# Changing a nanobody against a Saccharibacteria N-acetyltransferase

The target was an N-acetyltransferase from Candidatus Saccharibacteria.

Target sequence: MPLPLEIATTPHAHDAQVGEIIDLLCKPSICGPISDMLGRDAFMEAATDLTQRLYLGECAAALARYIDESSNTIKPVGTIIYSQDSNDPKITNLELIAVREKYRHRKVGTRLLQLVETEAALRDATQLQTLAPQRMPGLQNLLAGNGFYFSRMKEGEVLFLRYKKDLKGKDDQQKTGLPPESL

Starting nanobody, numbered sequentially rather than by an antibody scheme: QVQLVESGGGSVQAGGSLRLSCAASGQTSSIYAVGWFRQAPGKEREGVAALRTSRDTPYYADSVKGRFTVSLDNAKNTVYLQMNSLKPEDTALYYCAAASNSWFFVLEPAAYDYWGQGTQVTVSA

Modelled complex:
Amino acid sequence: MPLPLEIATTPHAHDAQVGEIIDLLCKPSICGPISDMLGRDAFMEAATDLTQRLYLGECAAALARYIDESSNTIKPVGTIIYSQDSNDPKITNLELIAVREKYRHRKVGTRLLQLVETEAALRDATQLQTLAPQRMPGLQNLLAGNGFYFSRMKEGEVLFLRYKKDLKGKDDQQKTGLPPESL
Amino acid sequence: QVQLVESGGGSVQAGGSLRLSCAASGQTSSIYAVGWFRQAPGKEREGVAALRTSRDTPYYADSVKGRFTVSLDNAKNTVYLQMNSLKPEDTALYYCAAASNSWFFVLEPAAYDYWGQGTQVTVSA
């Protein structure tokens, strides 16, 4: 059965919604794995920088809140931080995708992705892209299950797990084929 | 398009110091972060230190915090890595990198679009 979720965007957050996002990032199932990868101080600096970027409108957030009717509580359980690519305005970058462990495999990530895809398409984006670090296979599985494809990296370098998803516009004549591999 | 050129690598004994430089040229106005990465033989490339360019906020891997300092000279478009109290495990090929977009994972190599050729740092016991 689907979770009772409220999902909304905050394109120029300057209120309690920024606090909710930071509180979510501080949950052990999110901050633990990221801190193990980045280091604790680097994680805290990244979270502080994100707060400022959200207030300035440099990025937007989609926030999923779980509505627990049995306890009459509403709590943040997942987020996607996203922005327009600096080089190609038709690309939307998903800078961070995070879901609390307790709520994983319950369509929270999928429903967040669907909202961000809709928002990006309304701004004439034709592609989403994101990063899935090597140490986050759950994120890689979410992306693959939602139509993202892996972008190959050069042989012999550290594997960059970059994922992309092509979107269709209103009058889009876009081909559905893979990039040429025979070049 | 951004070009990056590292310099300052070399050999030093444990406890010594080195300063790496990375000169950036090209379309540097669109750079959101610059960072230093390293790769030892048989190991994955790892983040060492980075700066967000808008606020000069430094980020350090736990293994180098307190020993390394990253800084930026905007007038010269040059980023520096001061490495003090060097240890044999710091031996690696050191790369400068630049990112044109803001990613949460600032010490993750996949967040970076432009890379230098690398400069070797060797620390003997």

All structures and effects here came from a computer model's assessment of the interface, with nothing measured in a lab.

## 1. E108->D + D113->G

In the binder's CDR3 loop, E108 grazed target M37 and P133, while D113 formed a salt bridge with target R162. Predicted affinity decreased sharply, and the variant could not be placed reliably. Glycine cannot keep the bridge, a plausible cost, though neither change was tested alone.

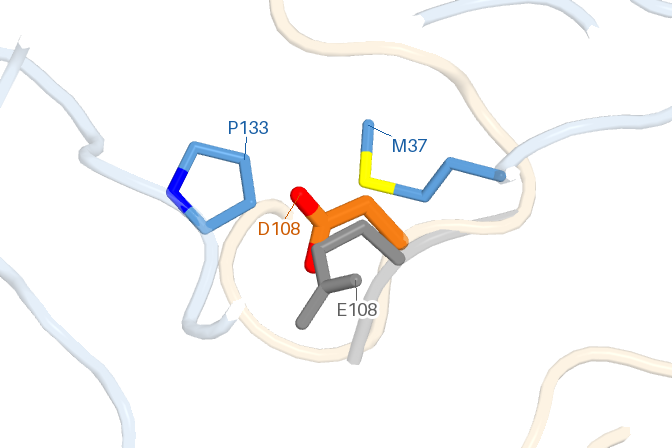
E108->D overlaid on the earlier pose near target M37 and P133, with the old side chain gray, the new one orange and target residues blue. The close-ups each come from a single predicted structure, whose polar contacts are dashed; a bond that most other predictions lack is treated as absent in the text.

## 2. R55->S + S100->Y

R55 in CDR2 made a salt bridge to target D49 and a hydrogen bond to Q52; S100 in CDR3 hydrogen-bonded to target S86 and N87. The pair was expected to reduce affinity greatly. S55 offered only a hydrogen bond to D49, while Y100 kept the backbone bond to S86 and rested against N87. Either lost polar interaction could have mattered.

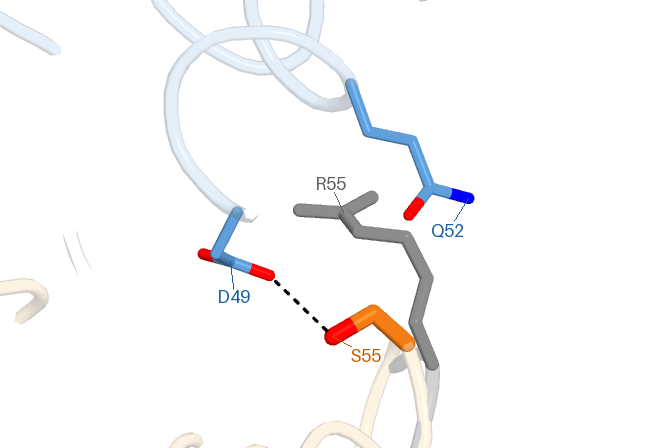
R55->S near target D49 and Q52, with the old binder overlaid on the new pose.

## 3. F105->L

F105 in CDR3 lay among the hydrophobic target residues I34, M37, L96, P133 and M136. With leucine, predicted affinity increased, making this the best design so far. L105 touched target L38 and P133. Binder L107 also reached L38 and framework R45 met target F160, although binder R55 stopped packing against target Q52. The smaller side chain may have let its neighbours settle more favorably.

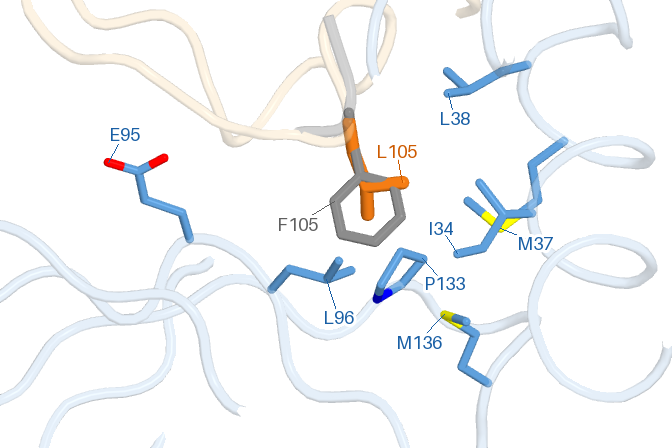
F105->L among target I34, M37, L38, L96, P133 and M136.

## 4. L107->Y + E108->V

In the design now carrying L105, CDR3 residues L107 and E108 touched target L38 and P133, respectively. Replacing both brought a large decrease in predicted affinity. Y107 contacted target A42 and E45, and V108 met target L38 and F160, while binder R45 lost target V158 and F160. The rearranged contacts apparently made a poor substitute for the old ones.

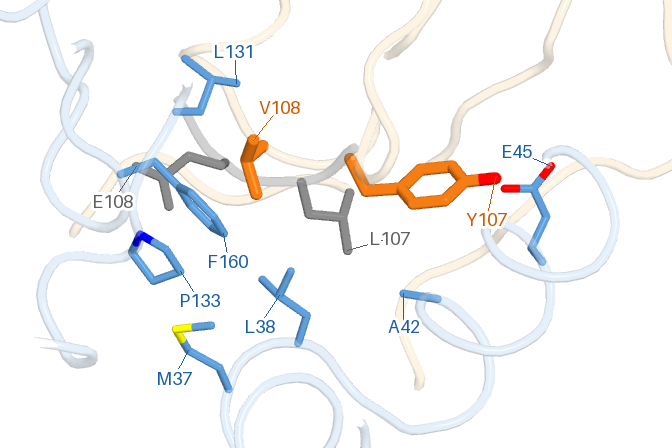
L107->Y + E108->V near target L38, A42, E45, P133 and F160.

## 5. A111->S

The backbone of A111 in CDR3 hydrogen-bonded to target R162. Serine was expected to reduce affinity substantially, and no dependable complex emerged. Serine can make the same backbone bond, so the contacts did not explain this result.

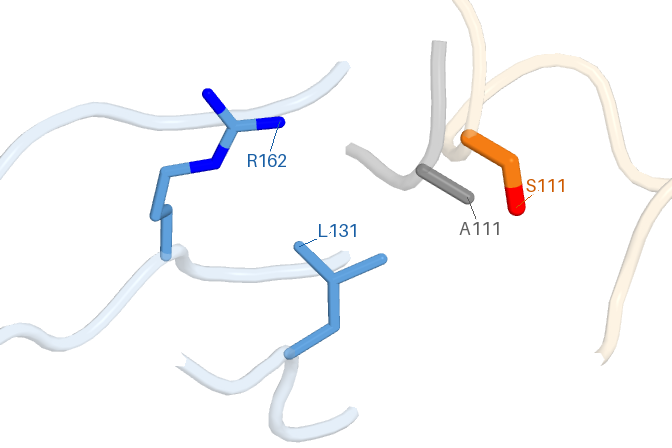
A111->S beside target L131 and R162.

## 6. Y59->L + E108->S

Y59 in CDR2 covered A42, E45 and A46 on a target helix, and binder E108 touched target P133. Predicted affinity decreased steeply. L59 no longer reached A46, and S108 met target F160. Binder R45 again lost target V158 and F160, and binder F104 lost target I34. Reduced packing at either site may have contributed.

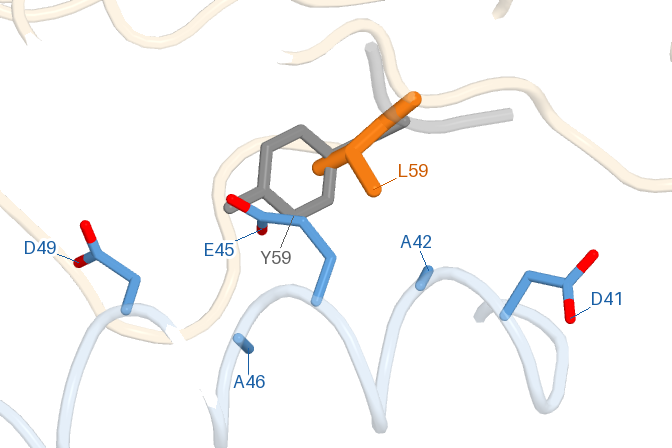
Y59->L with target D41, A42, E45, A46 and D49.

## 7. P109->T

P109 in CDR3 sat against F160 on a target strand. This single change greatly decreased predicted affinity, leaving the binder's position uncertain. Proline restricts the backbone and offers a nonpolar ring to an aromatic neighbour, and threonine probably served neither role as well.

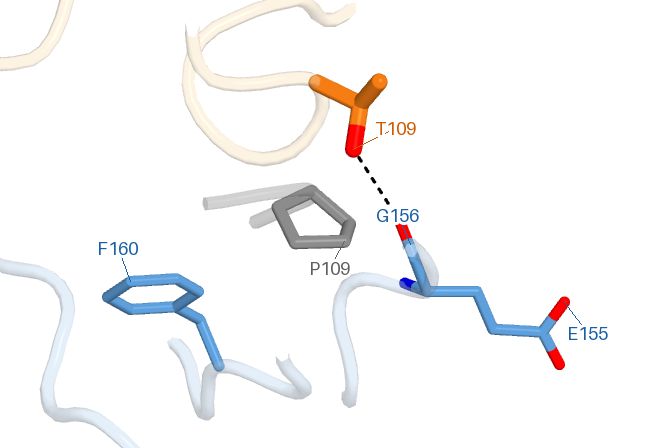
P109->T near target E155, G156 and F160.

## 8. L105->K + A110->F

Within CDR3, L105 contacted target L38 and P133, and the A110 backbone hydrogen-bonded to target R162. Together the changes were expected to reduce affinity severely. There was no trustworthy pose to inspect, but lysine may have put a charge into a greasy patch, or phenylalanine may have crowded the backbone bond.

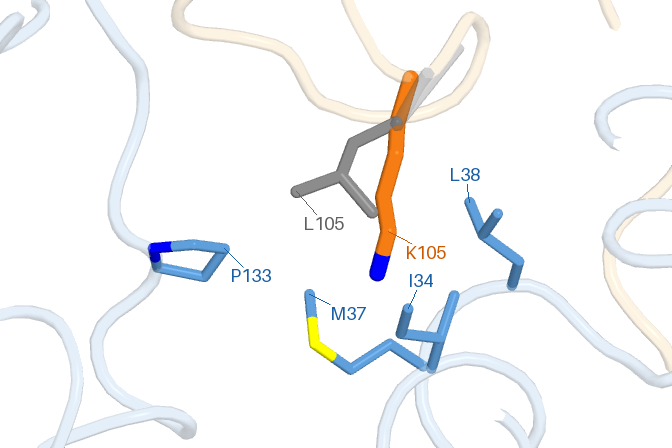
L105->K overlaid on the earlier pose beside target I34, M37, L38 and P133.

## 9. A110->G + Y112->K

A110 held target R162 through its backbone, while its CDR3 neighbour Y112 only brushed target M153 and R162. A large decrease in predicted affinity followed, with no clear binding arrangement. Glycine could have loosened the loop, and lysine could have been repelled by R162; the pairing left both possibilities open.

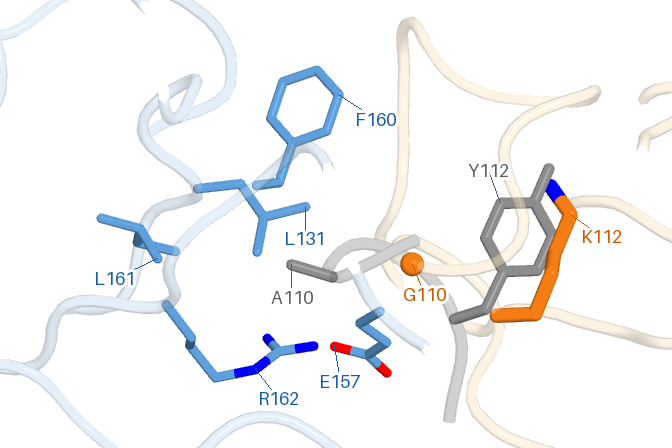
A110->G + Y112->K near target L131, E157, F160, L161 and R162.

## 10. L107->A

L107 in CDR3 leaned on L38 in a target helix. Trimming it to alanine sharply decreased predicted affinity, and the complex could not be modelled with confidence. A methyl group was probably too short to maintain that contact or support the loop. The tyrosine in variant 4 had also left L38, suggesting that fit mattered as well as size.

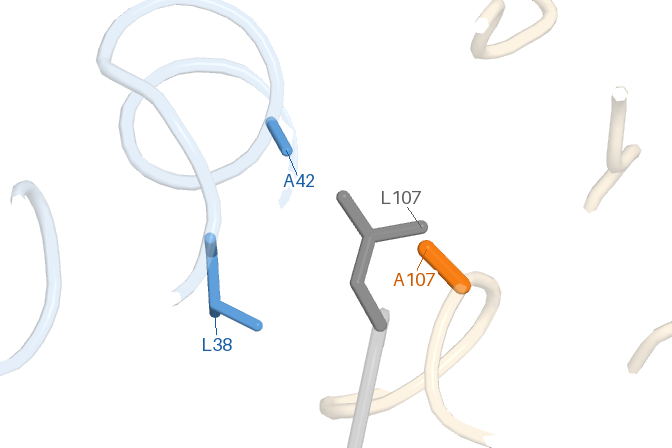
L107->A beside target L38 and A42.

## 11. E108->A

Here E108, the CDR3 residue against target P133, was changed alone. Predicted affinity decreased. A108 touched target F160, binder R45 lost target V158 and F160, and binder S102 lost its hydrogen bond to target R53, despite new packing by binder Y32 and E44. The same R45 contacts had vanished in the V108 and S108 variants, so glutamate may have helped position that arginine.

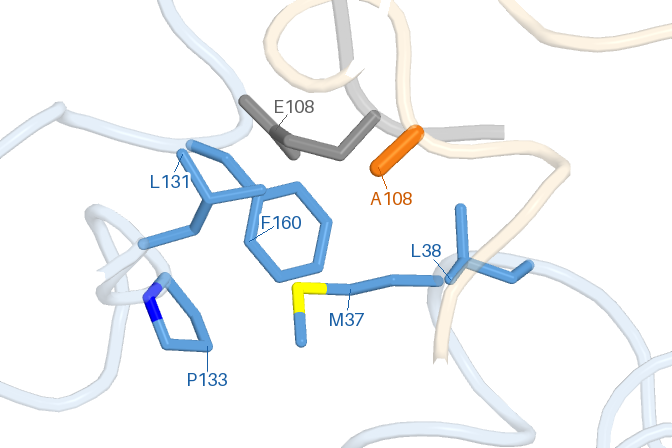
E108->A among target M37, L38, L131, P133 and F160.

## 12. R55->W

R55 in CDR2 lay against target D49 and formed a salt bridge with it. Tryptophan was expected to reduce affinity greatly, and it yielded no reliable pose. Both this bulky residue and the small serine of variant 2 removed the positive charge, pointing to the salt bridge as the likely need.

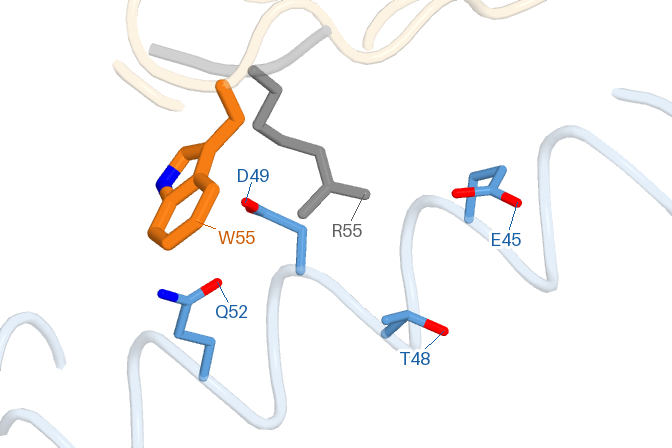
R55->W overlaid on the earlier pose near target E45, T48, D49 and Q52.

## 13. W103->F + F104->Q

In CDR3, W103 spread across target N93, E95, Q129, T130 and L131. F104 filled a pocket of target L25, I34, F43, A46, A47, L50 and L96, with a backbone bond to E95. Predicted affinity decreased dramatically, and the binding geometry was unresolved. Polar glutamine probably suited the pocket poorly, though the smaller ring at 103 could also have contributed.

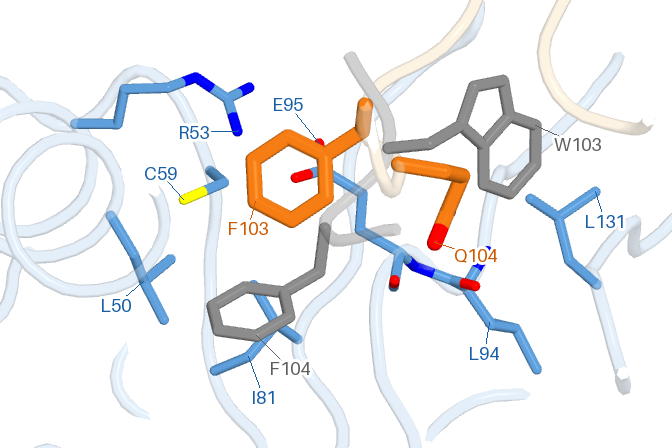
W103->F + F104->Q overlaid on the earlier pose near target L50, R53, L94, E95 and L131.

## 14. N101->T

N101 in CDR3 hydrogen-bonded to target D85, S86 and N93. The change was expected to reduce affinity. T101 kept bonds to D85 and N93 but not S86, and binder S100 lost its bonds to target S86 and N87. Asparagine's longer amide side chain seemed better able to organize this polar network.

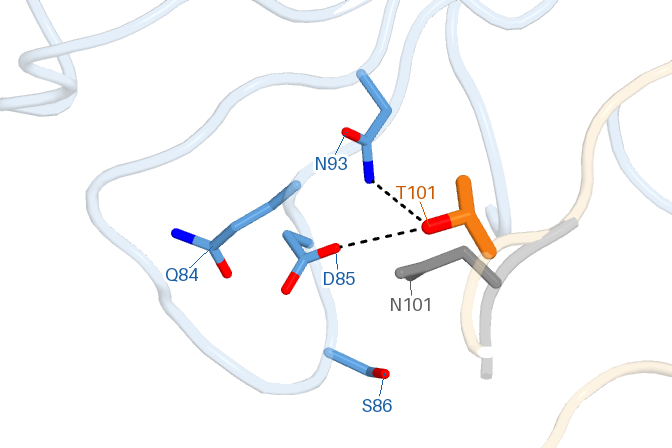
N101->T with target Q84, D85, S86 and N93.

## 15. Y32->I + R52->K

Y32 in CDR1 hydrogen-bonded to target D49, which R52 in CDR2 engaged through packing and a salt bridge. These changes were expected to enhance affinity, and both joined L105 in the best design so far. K52 kept the bridge, I32 had no consistent target contact, and binder R55 regained packing against target Q52. Less crowding around D49 might explain the gain, but neither change could be credited alone.

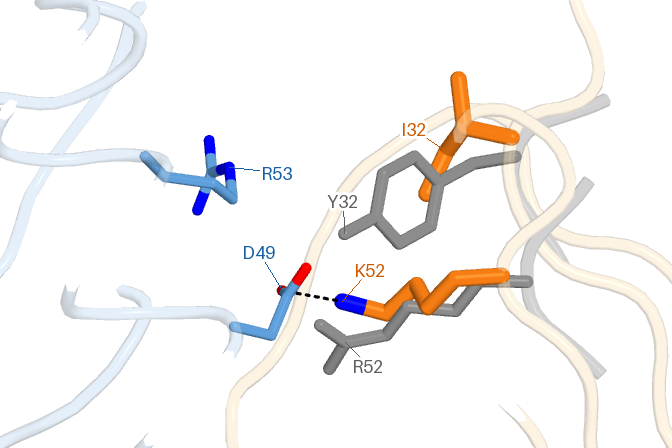
Y32->I + R52->K near target D49 and R53.

## 16. F104->L + P109->L

In the updated design's CDR3, F104 still occupied the pocket around target F43 and L96, and P109 rested on target F160. With leucine at both positions, predicted affinity decreased greatly, and no convincing pose was found. Hydrophobicity alone seemed insufficient: the aromatic ring, proline's rigidity or both may have been needed.

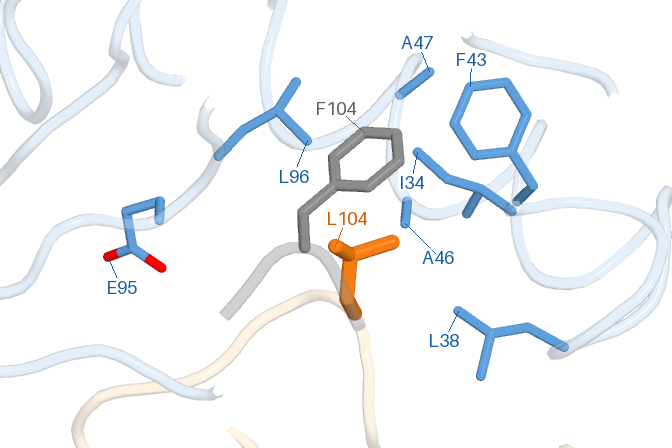
F104->L among target I34, L38, F43, A46, A47 and L96.

## 17. E108->I + A110->F

E108 in CDR3 touched target P133, and the binder's A110 backbone bonded to target R162. The combination was expected to reduce affinity by a wide margin, and its placement remained uncertain. Losing glutamate had been unfavorable alone, and the added bulk at 110 may have compounded that cost.

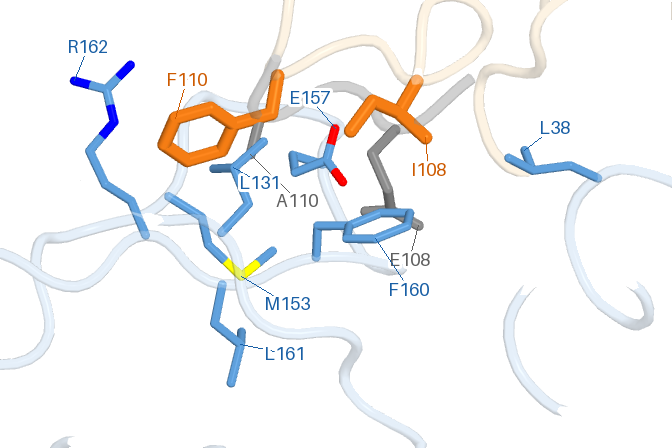
E108->I + A110->F near target L38, L131, M153, F160 and R162.

## What the predictions favor

The best design overall was variant 15, carrying Y32->I + R52->K + F105->L, with a large increase in predicted affinity over the starting nanobody.

Final sequence: QVQLVESGGGSVQAGGSLRLSCAASGQTSSIIAVGWFRQAPGKEREGVAALKTSRDTPYYADSVKGRFTVSLDNAKNTVYLQMNSLKPEDTALYYCAAASNSWFLVLEPAAYDYWGQGTQVTVSA

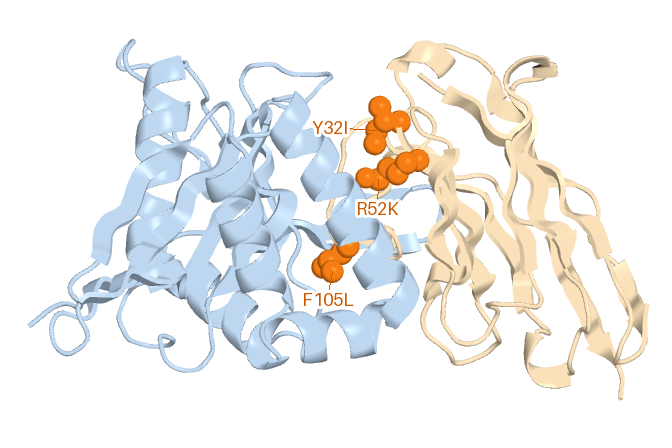
The whole final complex, with the target pale blue, the binder pale orange and side chains that differ from the start as orange spheres.

CDR3 carried most of the modelled interface. The predictions favored keeping aromatic W103 against the target's strands and F104 in its hydrophobic pocket, although neither was changed alone. They preferred leucines at binder positions 105 and 107 beside target L38, asparagine at 101 for hydrogen bonds to target D85 and S86, and proline at 109 against target F160. Glutamate was favored at 108, perhaps for keeping framework R45 on the target, and alanine at 111. Binder A110 and D113 held target R162, though the case for keeping them rested on paired changes.

In CDR2, the predictions favored positive side chains, K52 and R55, facing target D49, with the ring of binder Y59 lying along the same helix.

The single changes argued against removing the charge at binder position 55 or 108, shortening 101 or 107, or putting a hydroxyl side chain at 109 or 111. Less directly, the paired changes argued against polar or charged residues at 104 and 105, and against either bulk or glycine at 110.